# Tuning an antibody Fv against a bacterial periplasmic divalent cation tolerance protein

Target, the periplasmic divalent cation tolerance protein: MPAEQYMVYCTCPDETVAREVAGNLVERRLAACVNIVPGLTSVFFWEGEAQAEPEVLLLIKTSASAYPALEQAILELHPYELPEIVGVPLEKGLPGFLHWIHMETRGEAQDDDTEEDASDPHTR

Starting Fv: VH: QVQLVQSGAEVKKPGASVKVSCKASGYGATNLIINWVRQAPGQGLEWMGEIKFLNGKTYYDEKFQGRVTMTRDTSISTAYMELSRLRSDDTAVYYCARTGLRFEYAFAYWGQGTTVTVSS VL: DIQMTQSPSFLSASVGDRVTITCRASQSINNYVAWYQQKPEKAPKRLIYKASNLASGVPSRFSGSGSGTEFTLTISSLQPEDFATYYCQQNYNYLRTFGQGTKLEIK

Here is the predicted structure of the unmutated complex.
Amino acid sequence: MPAEQYMVYCTCPDETVAREVAGNLVERRLAACVNIVPGLTSVFFWEGEAQAEPEVLLLIKTSASAYPALEQAILELHPYELPEIVGVPLEKGLPGFLHWIHMETRGEAQDDDTEEDASDPHTR
Amino acid sequence: QVQLVQSGAEVKKPGASVKVSCKASGYGATNLIINWVRQAPGQGLEWMGEIKFLNGKTYYDEKFQGRVTMTRDTSISTAYMELSRLRSDDTAVYYCARTGLRFEYAFAYWGQGTTVTVSS
Amino acid sequence: DIQMTQSPSFLSASVGDRVTITCRASQSINNYVAWYQQKPEKAPKRLIYKASNLASGVPSRFSGSGSGTEFTLTISSLQPEDFATYYCQQNYNYLRTFGQGTKLEIK
């Protein structure tokens, strides 16, 4: 059975980009929650050498249905041509928490619960 | 190999417009970020703006806002820069440039440049 | 707007010399500085990114250092092919401001 919820890993060059991406995803209801984890070092082979770059890690809780729009939103905001965006299915978790992820990420479109609420932060 | 090939030199009169093309090839040609930089004779480099191929979103230097339009055609991996209401001080070499795929914002790849001459 | 001020504007040096070019930002830009080399009638070539990272294919005699507001490009032993104009660039924000340039000439 395909998973309904995903943990999406995304790396950012610094905390400023990380906060902009995280805020945007939550405000648009593309992610239920985003953890911003500083202190990441990315080690990779690039232009003929092993390199190490400081980055910031985003741990993004989302649903399968929100993922396509989430990926698009990251691509729009991220300064890299090829940002790291990798999803891992959540096979087990506290049921209420997994359900909360589903309910908070029912897509960019308004759901019945947020209809006509002008004070909703998502509409800013 | 990554390559940026620009359209040929242009001679224009004041008040006209010019449209320069920049065709990208090589890896990553679907989600490009193309920047435009100009250089007047004997002068330094001047950033004009950028366009993201993903959605066509643009950012322009305030100096060119209202006169510059950057567009792209994703089907042929080509960016365009159009500058209107040309003046003699718009005479310059116009470059397109591209960042690397990740980890840097520096312009890793440059086109060969397009000379635009604005004269009466 | 972030201003980038290069010094010197002109530098005269001999083959084998150690040369240093300085760039100062009008505000802190962390390490978001690139350095470019440009020869007459050619497009600029990236030398350094993120203040100190040497681009692929660039000779090891080139090095970059600095953070915050002050940055340097150093050529440890000048070669004949190094006579060119050098530019720093901030890429801390999307405006990508360039320094005015430093023309390096043979003495």
């Amino acid at each position: 059975m395909p998973a309904e919820q995903y943990m999406v890993y995304c790396t950012c060059p610094d905390e400023t980009v990380a906060r902009e991406v995280a805020g945007n995803l939550v405000e648009r209801r593309l992610a239920a929650c985003v953890n911003i984890v500083p202190g990441l070092t990315s080690v990779f082979f690039w232009e003929g050498e092993a390199q190490a770059e400081p980055e910031v890690l985003l741990l993004i809780k989302t649903s399968a249905s929100a993922y396509p729009a989430l990926e698009q939103a990251i691509l729009e905001l991220h300064p890299y041509e090829l940002p790291e965006i990798v999803g891992v299915p959540l096979e087990k978790g506290l049921p209420g928490f997994l359900h909360w992820i589903h309910m908070e990420t029912r897509g960019e479109a308004q759901d019945d619960d947020t209809e006509e609420d002008a004070s909703d932060p998502h509409t800013r | 190999q990554v390559q940026l090939v620009q359209s040929g030199a242009e001679v224009k009169k004041p008040g006209a417009s010019v449209k320069v093309s920049c065709k990208a090839s090589g890896y990553g040609a679907t989600n490009l970020i193309i920047n435009w930089v100009r250089q007047a004779p004997g002068q330094g480099l001047e950033w004009m703006g950028e366009i993201k191929f993903l959605n066509g979103k643009t950012y322009y230097d305030e100096k060119f806002q209202g006169r510059v339009t950057m567009t792209r055609d994703t089907s042929i991996s080509t960016a365009y820069m159009e500058l209107s209401r040309l003046r003699s001080d718009d005479t310059a070499v116009y470059y397109c440039a591209r960042t690397g795929l990740r980890f840097e914002y520096a312009f890793a790849y440059w086109g060969q440049g397009t000379t635009v001459t604005v004269s009466s | 707007d972030i201003q980038m001020t290069q010094s010197p504007s002109f530098l005269s040096a001999s083959v084998g010399d150690r040369v240093t070019i300085t760039c100062r930002a009008s505000q802190s830009i962390n390490n978001y500085v690139a350095w470019y080399q440009q020869k007459p009638e050619k497009a600029p070539k990236r030398l350094i990114y993120k203040a100190s990272n040497l681009a692929s294919g660039v000779p090891s005699r080139f090095s970059g250092s600095g953070s915050g507001t002050e940055f340097t490009l150093t050529i440890s032993s000048l070669q004949p092919e190094d006579f060119a104009t050098y530019y720093c660039q901030q890429n801390y924000n999307y405006l990508r401001t360039f320094g005015q340039g430093t023309k390096l000439e043979i003495k």

The site combined acidic target residues (Glu47, Glu53, Glu55, Glu81, Glu84) with hydrophobic ones (Phe44, Trp46, Pro79, Tyr80, Leu82) and a helix end around Leu75 and Glu76. HC and LC mark the binder's heavy and light chains, and residues without a chain label belong to the target. Numbering is sequential along each chain. All structures and binding effects described here were computed, not measured.

## 1. HC Ile33Asn + HC Phe103Leu

This pair gave a far poorer predicted binder than the starting design. HC Ile33 had rested against Glu81, while HC Phe103 had covered Ser42, Phe44, Glu53, Glu55 and Tyr80. Lost packing may have mattered, but the mutant could not be placed reliably.

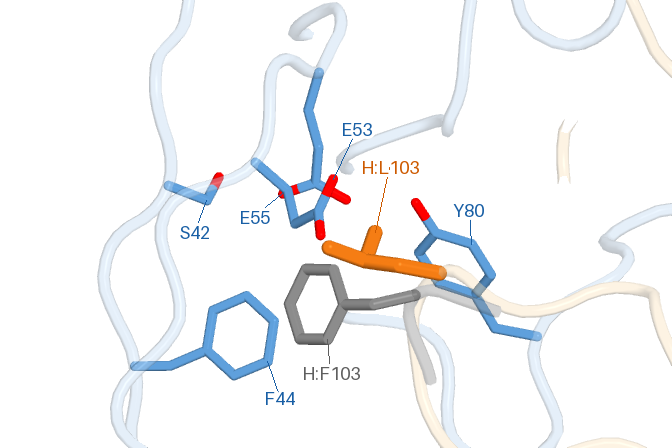
HC Phe103Leu is shown near Phe44, Glu55 and Tyr80, with the old side chain gray, the new one orange and target residues blue. Each close-up shows one of several predicted models, with close polar atoms joined by dashes; a bond that most other predictions lack is treated as absent in the text.

## 2. HC Leu54His + HC Phe103His

Predicted affinity was essentially unchanged with these histidines, so the starting design remained the incumbent. HC His54 kept the helix contacts and added a hydrogen bond to Gln72. HC His103 lost Ser42 and Glu53 but hydrogen-bonded to Glu55 and Tyr80, perhaps an even trade of packing for polar contacts.

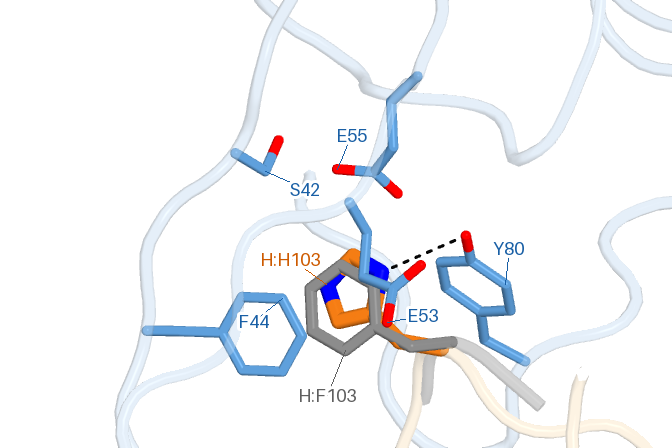
HC Phe103His is shown with Phe44, Glu55 and Tyr80.

## 3. HC Gly28Lys + HC Leu32His + HC Leu101His

These substitutions were computed to be strongly unfavorable. HC Gly28 and HC Leu32 had only grazed Glu81, whereas HC Leu101 had lain against Trp46 and Leu82 and paired its backbone with Glu81 and Leu82. Histidine may have suited that greasy patch poorly, though no dependable pose emerged.

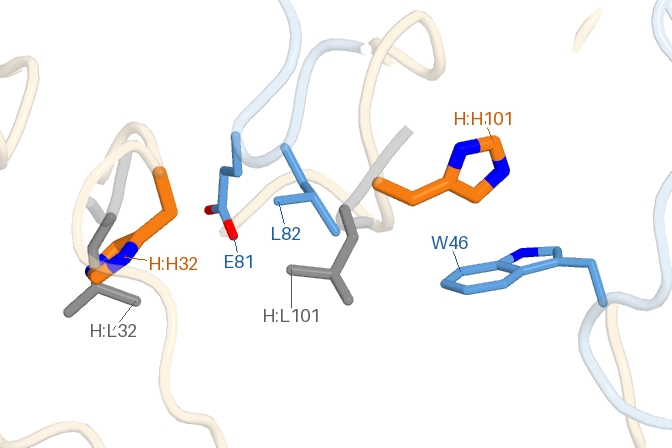
HC Leu101His + HC Leu32His is overlaid on the earlier pose beside Trp46, Glu81 and Leu82.

## 4. HC Gly100Gln + HC Arg102Trp + HC Phe103Met

Predicted affinity was much lower for this CDR-H3 mutant, and its placement was uncertain. Tryptophan could not reproduce the salt bridges from HC Arg102 to Glu55 and Glu84. However, the aromatic packing of HC Phe103 and a flexible glycine near Glu81 disappeared too, leaving several possible causes.

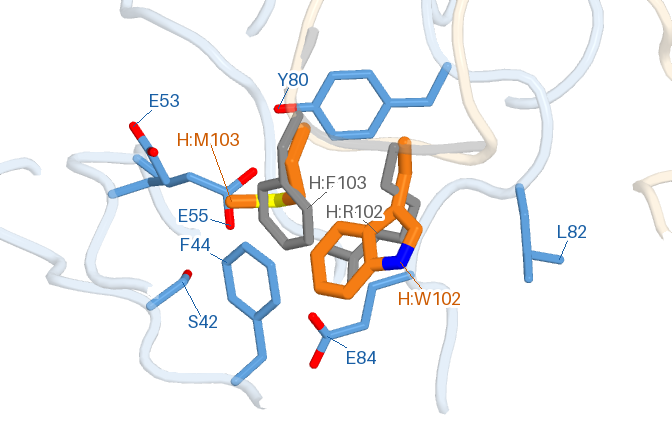
HC Arg102Trp + HC Phe103Met is shown with Phe44, Glu55, Tyr80 and Glu84.

## 5. HC Lys52Thr + HC Leu54Tyr + LC Ser56Glu

This combination was expected to reduce affinity sharply. HC Lys52 had hydrogen-bonded to the backbone of Leu75, Glu76 and His78, with HC Leu54 packed alongside, and LC Ser56 had contacted Glu47. Threonine probably lacked lysine's reach, and glutamate may have repelled Glu47, but there was no trustworthy pose to check.

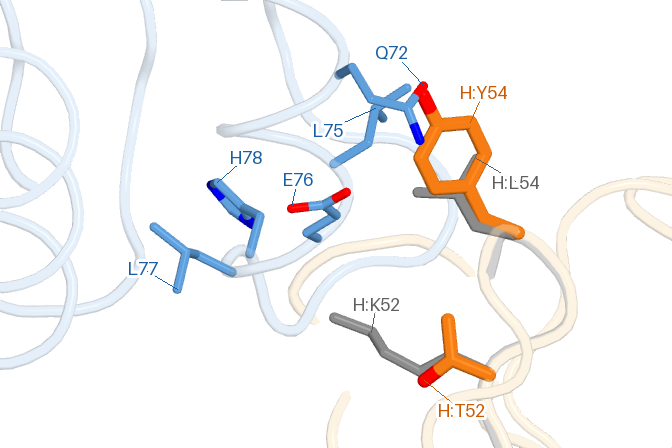
HC Leu54Tyr + HC Lys52Thr is overlaid on the earlier pose beside Gln72, Leu75, Glu76 and His78.

## 6. HC Leu32His + HC Leu101Tyr

A much poorer predicted binder resulted from this pair, again without a reliable pose. Tyrosine may have been too bulky for leucine's place against Trp46 and Leu82. Mutant 3 also contained HC Leu32His, however, so that peripheral substitution could have hurt both.

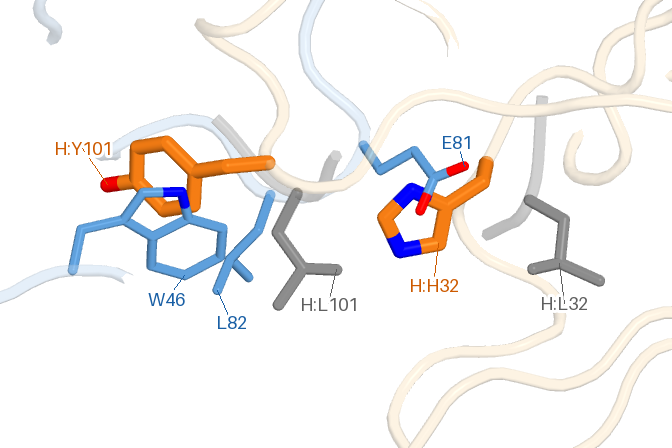
HC Leu101Tyr + HC Leu32His is overlaid on the earlier pose beside Trp46, Glu81 and Leu82.

## 7. HC Arg102Phe

Alone, HC Arg102Phe was computed to be unfavorable. The ring packed against Phe44, Trp46, Tyr80 and Leu82, but gave up arginine's salt bridges and its hydrogen bonds to Thr11 and the Leu82 backbone. In this background, hydrophobic contact apparently could not replace those polar interactions.

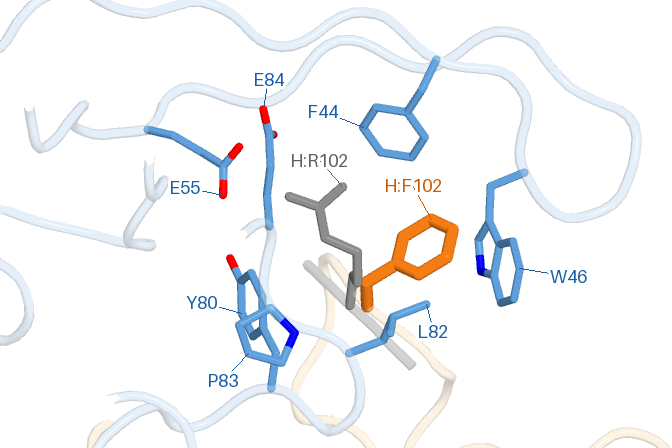
HC Arg102Phe is shown with Phe44, Trp46, Glu55, Tyr80, Leu82 and Glu84.

## 8. HC Phe103Arg + LC Asn53Arg

Predicted affinity was higher with these arginines, and the mutant became the incumbent. LC Arg53 turned a hydrogen bond with Glu53 into a salt bridge. The pose shifted, and HC Arg103 exchanged phenylalanine's broad contacts for packing and a backbone hydrogen bond with Pro79. Added positive charge plausibly suited the acidic site, though neither substitution was tested alone.

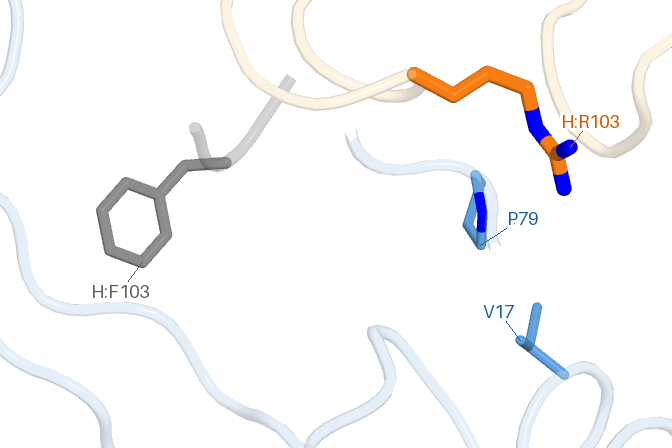
HC Phe103Arg is shown near Val17 and Pro79, with the old binder overlaid on the new pose.

## 9. HC Arg102Asn

This substitution was expected to reduce affinity. HC Arg102 had bridged to Glu55, hydrogen-bonded to Tyr80 and touched Glu53, while asparagine reached only Trp46. HC Arg103 took over the Glu55 salt bridge in a shifted pose, which apparently did not compensate.

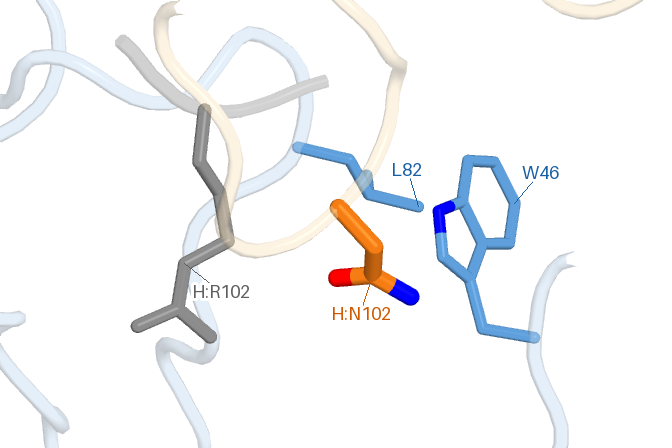
HC Arg102Asn is shown near Trp46 and Leu82, with the old binder overlaid on the new pose.

## 10. HC Leu101Pro + HC Glu104Asp + LC Tyr92Asn

The triple mutant was a poorer predicted binder than the incumbent. As the pose moved, HC Pro101 kept Trp46 but lost Phe44 and the backbone hydrogen bond to Glu81. Proline's rigid ring and missing amide hydrogen may have disturbed the loop. The other two positions went from marginal contact to nothing persistent.

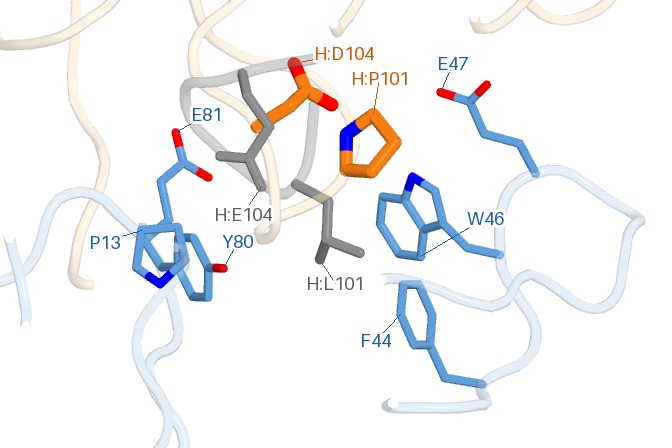
HC Leu101Pro + HC Glu104Asp is shown with Pro13, Phe44, Trp46, Tyr80 and Glu81.

## 11. HC Leu32Ala

HC Leu32Ala was computed to be favorable and was carried forward. Both side chains merely brushed Glu81, and HC Leu54 lost its contact with Leu75, so the contacts did not explain the gain.

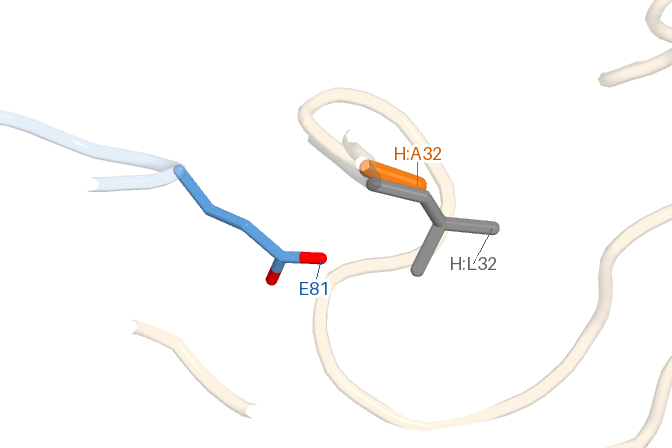
HC Leu32Ala is shown beside Glu81.

## 12. HC Thr99Leu

With HC Thr99Leu, predicted affinity was far lower. Neither residue made much contact with Glu81. Elsewhere, HC Tyr59 lost a hydrogen bond to the Glu76 backbone and HC Arg102 left Glu53, while LC Arg53 gained a hydrogen bond to Gln51. These changes did not clearly account for so large a drop.

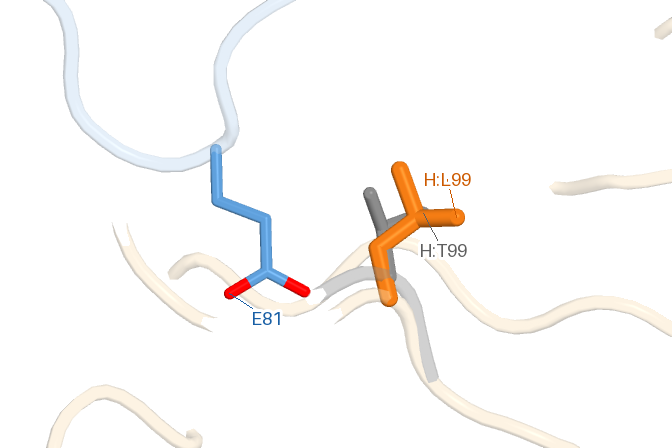
HC Thr99Leu is shown beside Glu81.

## 13. HC Ala29Val + HC Lys57Val + HC Tyr105Ile

Together, these were expected to reduce affinity greatly. HC Tyr105 had packed against Trp46 and hydrogen-bonded to Glu53, whereas isoleucine found no stable partner. HC Val57 still touched Glu76, and HC Val29 stayed outside the interface. The pose shifted, costing HC Leu101 its backbone bond to Glu81 and passing the Glu55 salt bridge from HC Arg102 to HC Arg103.

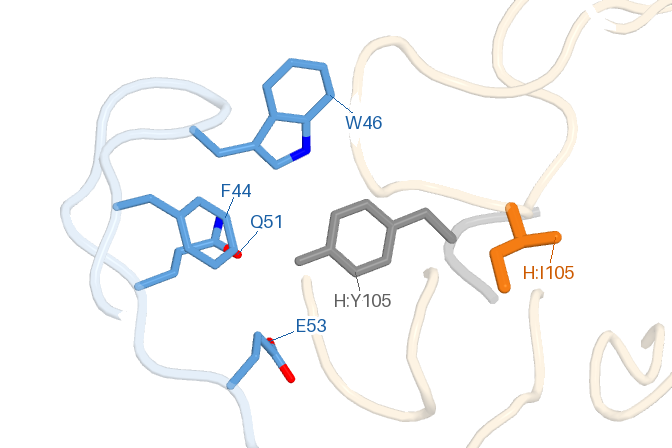
HC Tyr105Ile is shown with Phe44, Trp46, Gln51 and Glu53.

## 14. HC Leu101Pro + HC Tyr105Ile

This pair was computed to be unfavorable. In a shifted pose, HC Ile105 settled on Pro79 and Tyr80, and HC Pro101 again kept Trp46 without the backbone bond to Glu81. HC Arg102 ceded Glu55 to HC Arg103 and moved against Trp46, possibly leaving its charge poorly satisfied.

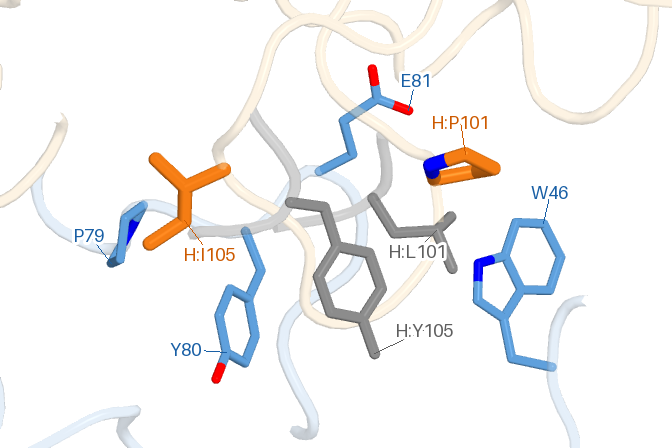
HC Tyr105Ile + HC Leu101Pro is shown near Trp46, Pro79, Tyr80 and Glu81, with the old binder overlaid on the new pose.

## 15. HC Asn31Tyr + HC Arg102Ile + HC Tyr105Ile

This mutant was a better predicted binder and replaced the incumbent. The pose shifted, with HC Ile102 giving up arginine's bonds to Glu55 and Tyr80 and nestling against Phe44, Trp46 and Leu82. HC Ile105 lay on Pro79 and Tyr80, HC Tyr31 added Glu81 to its Leu82 contact, and HC Leu101 switched its backbone pairing from Glu81 to Leu82. A hydrophobic HC residue 102 may have suited this arrangement, but the credit belonged to the combination.

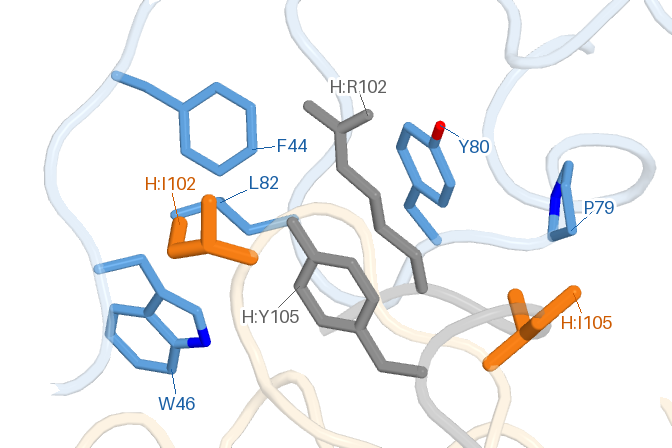
HC Arg102Ile + HC Tyr105Ile is shown near Phe44, Trp46, Pro79, Tyr80 and Leu82, with the old binder overlaid on the new pose.

## 16. HC Lys57Val + HC Thr99Leu + LC Tyr92Asn

These substitutions were expected to enhance affinity and were kept. HC Val57 packed against Glu76, which lysine had by then only skimmed. HC Thr99 had come to pack against and hydrogen-bond with Glu81, and leucine did both, bonding through its backbone. That closer engagement might explain the contrast with mutant 12. LC residue 92 remained without lasting contact, while LC Arg46 lost its Glu47 salt bridge and LC Tyr49 its hydrogen bond to Gln51.

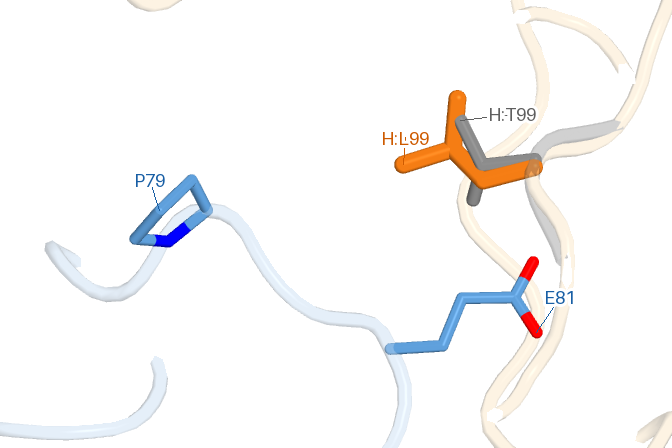
HC Thr99Leu is shown with Pro79 and Glu81.

## The final design and what the predictions favored

Mutant 16 was the best overall, a far better predicted binder than the start, with a confidently modelled interface. It carried HC Asn31Tyr + HC Leu32Ala + HC Lys57Val + HC Thr99Leu + HC Arg102Ile + HC Phe103Arg + HC Tyr105Ile + LC Asn53Arg + LC Tyr92Asn.

Final Fv: VH: QVQLVQSGAEVKKPGASVKVSCKASGYGATYAIINWVRQAPGQGLEWMGEIKFLNGVTYYDEKFQGRVTMTRDTSISTAYMELSRLRSDDTAVYYCARLGLIREIAFAYWGQGTTVTVSS VL: DIQMTQSPSFLSASVGDRVTITCRASQSINNYVAWYQQKPEKAPKRLIYKASRLASGVPSRFSGSGSGTEFTLTISSLQPEDFATYYCQQNNNYLRTFGQGTKLEIK

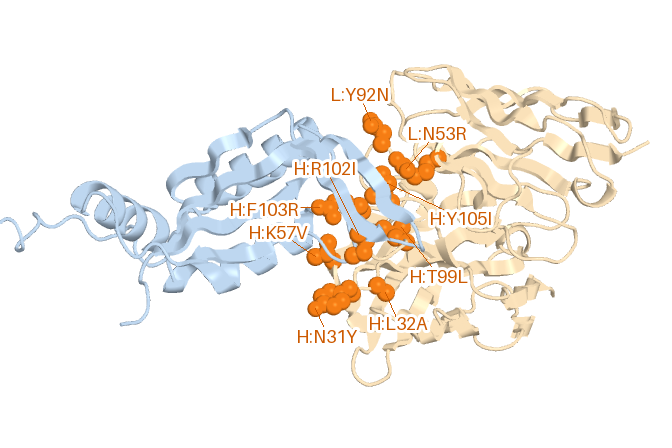
The final complex is shown with the target pale blue, the binder pale orange and the substituted side chains as orange spheres.

The predictions favored a hydrophobic CDR-H3 supported by positive charges. Aliphatic side chains at HC 101 and HC 102 covered Phe44, Trp46 and Leu82, and another at HC 105 covered Pro79 and Tyr80. HC Arg103 paired with Glu55 and Glu84, HC Arg98 with Glu81, and LC Lys50 and LC Arg53 with Glu53. Backbone hydrogen bonds from HC 33 and HC 99 also held Glu81, while the long HC Lys52 reached the backbone at the helix end. Alanine was preferred to leucine at HC 32, the only gain traced to a single substitution.

The predictions argued against removing HC Arg102 on its own. Mutants with proline or aromatic residues at HC 101, histidine at HC 32, threonine at HC 52 or glutamate at LC 56 also fared poorly, although these were tested only in combinations. HC Thr99Leu and HC Tyr105Ile each appeared in both gains and losses, so their predicted value should be judged together with the surrounding loop and its pose.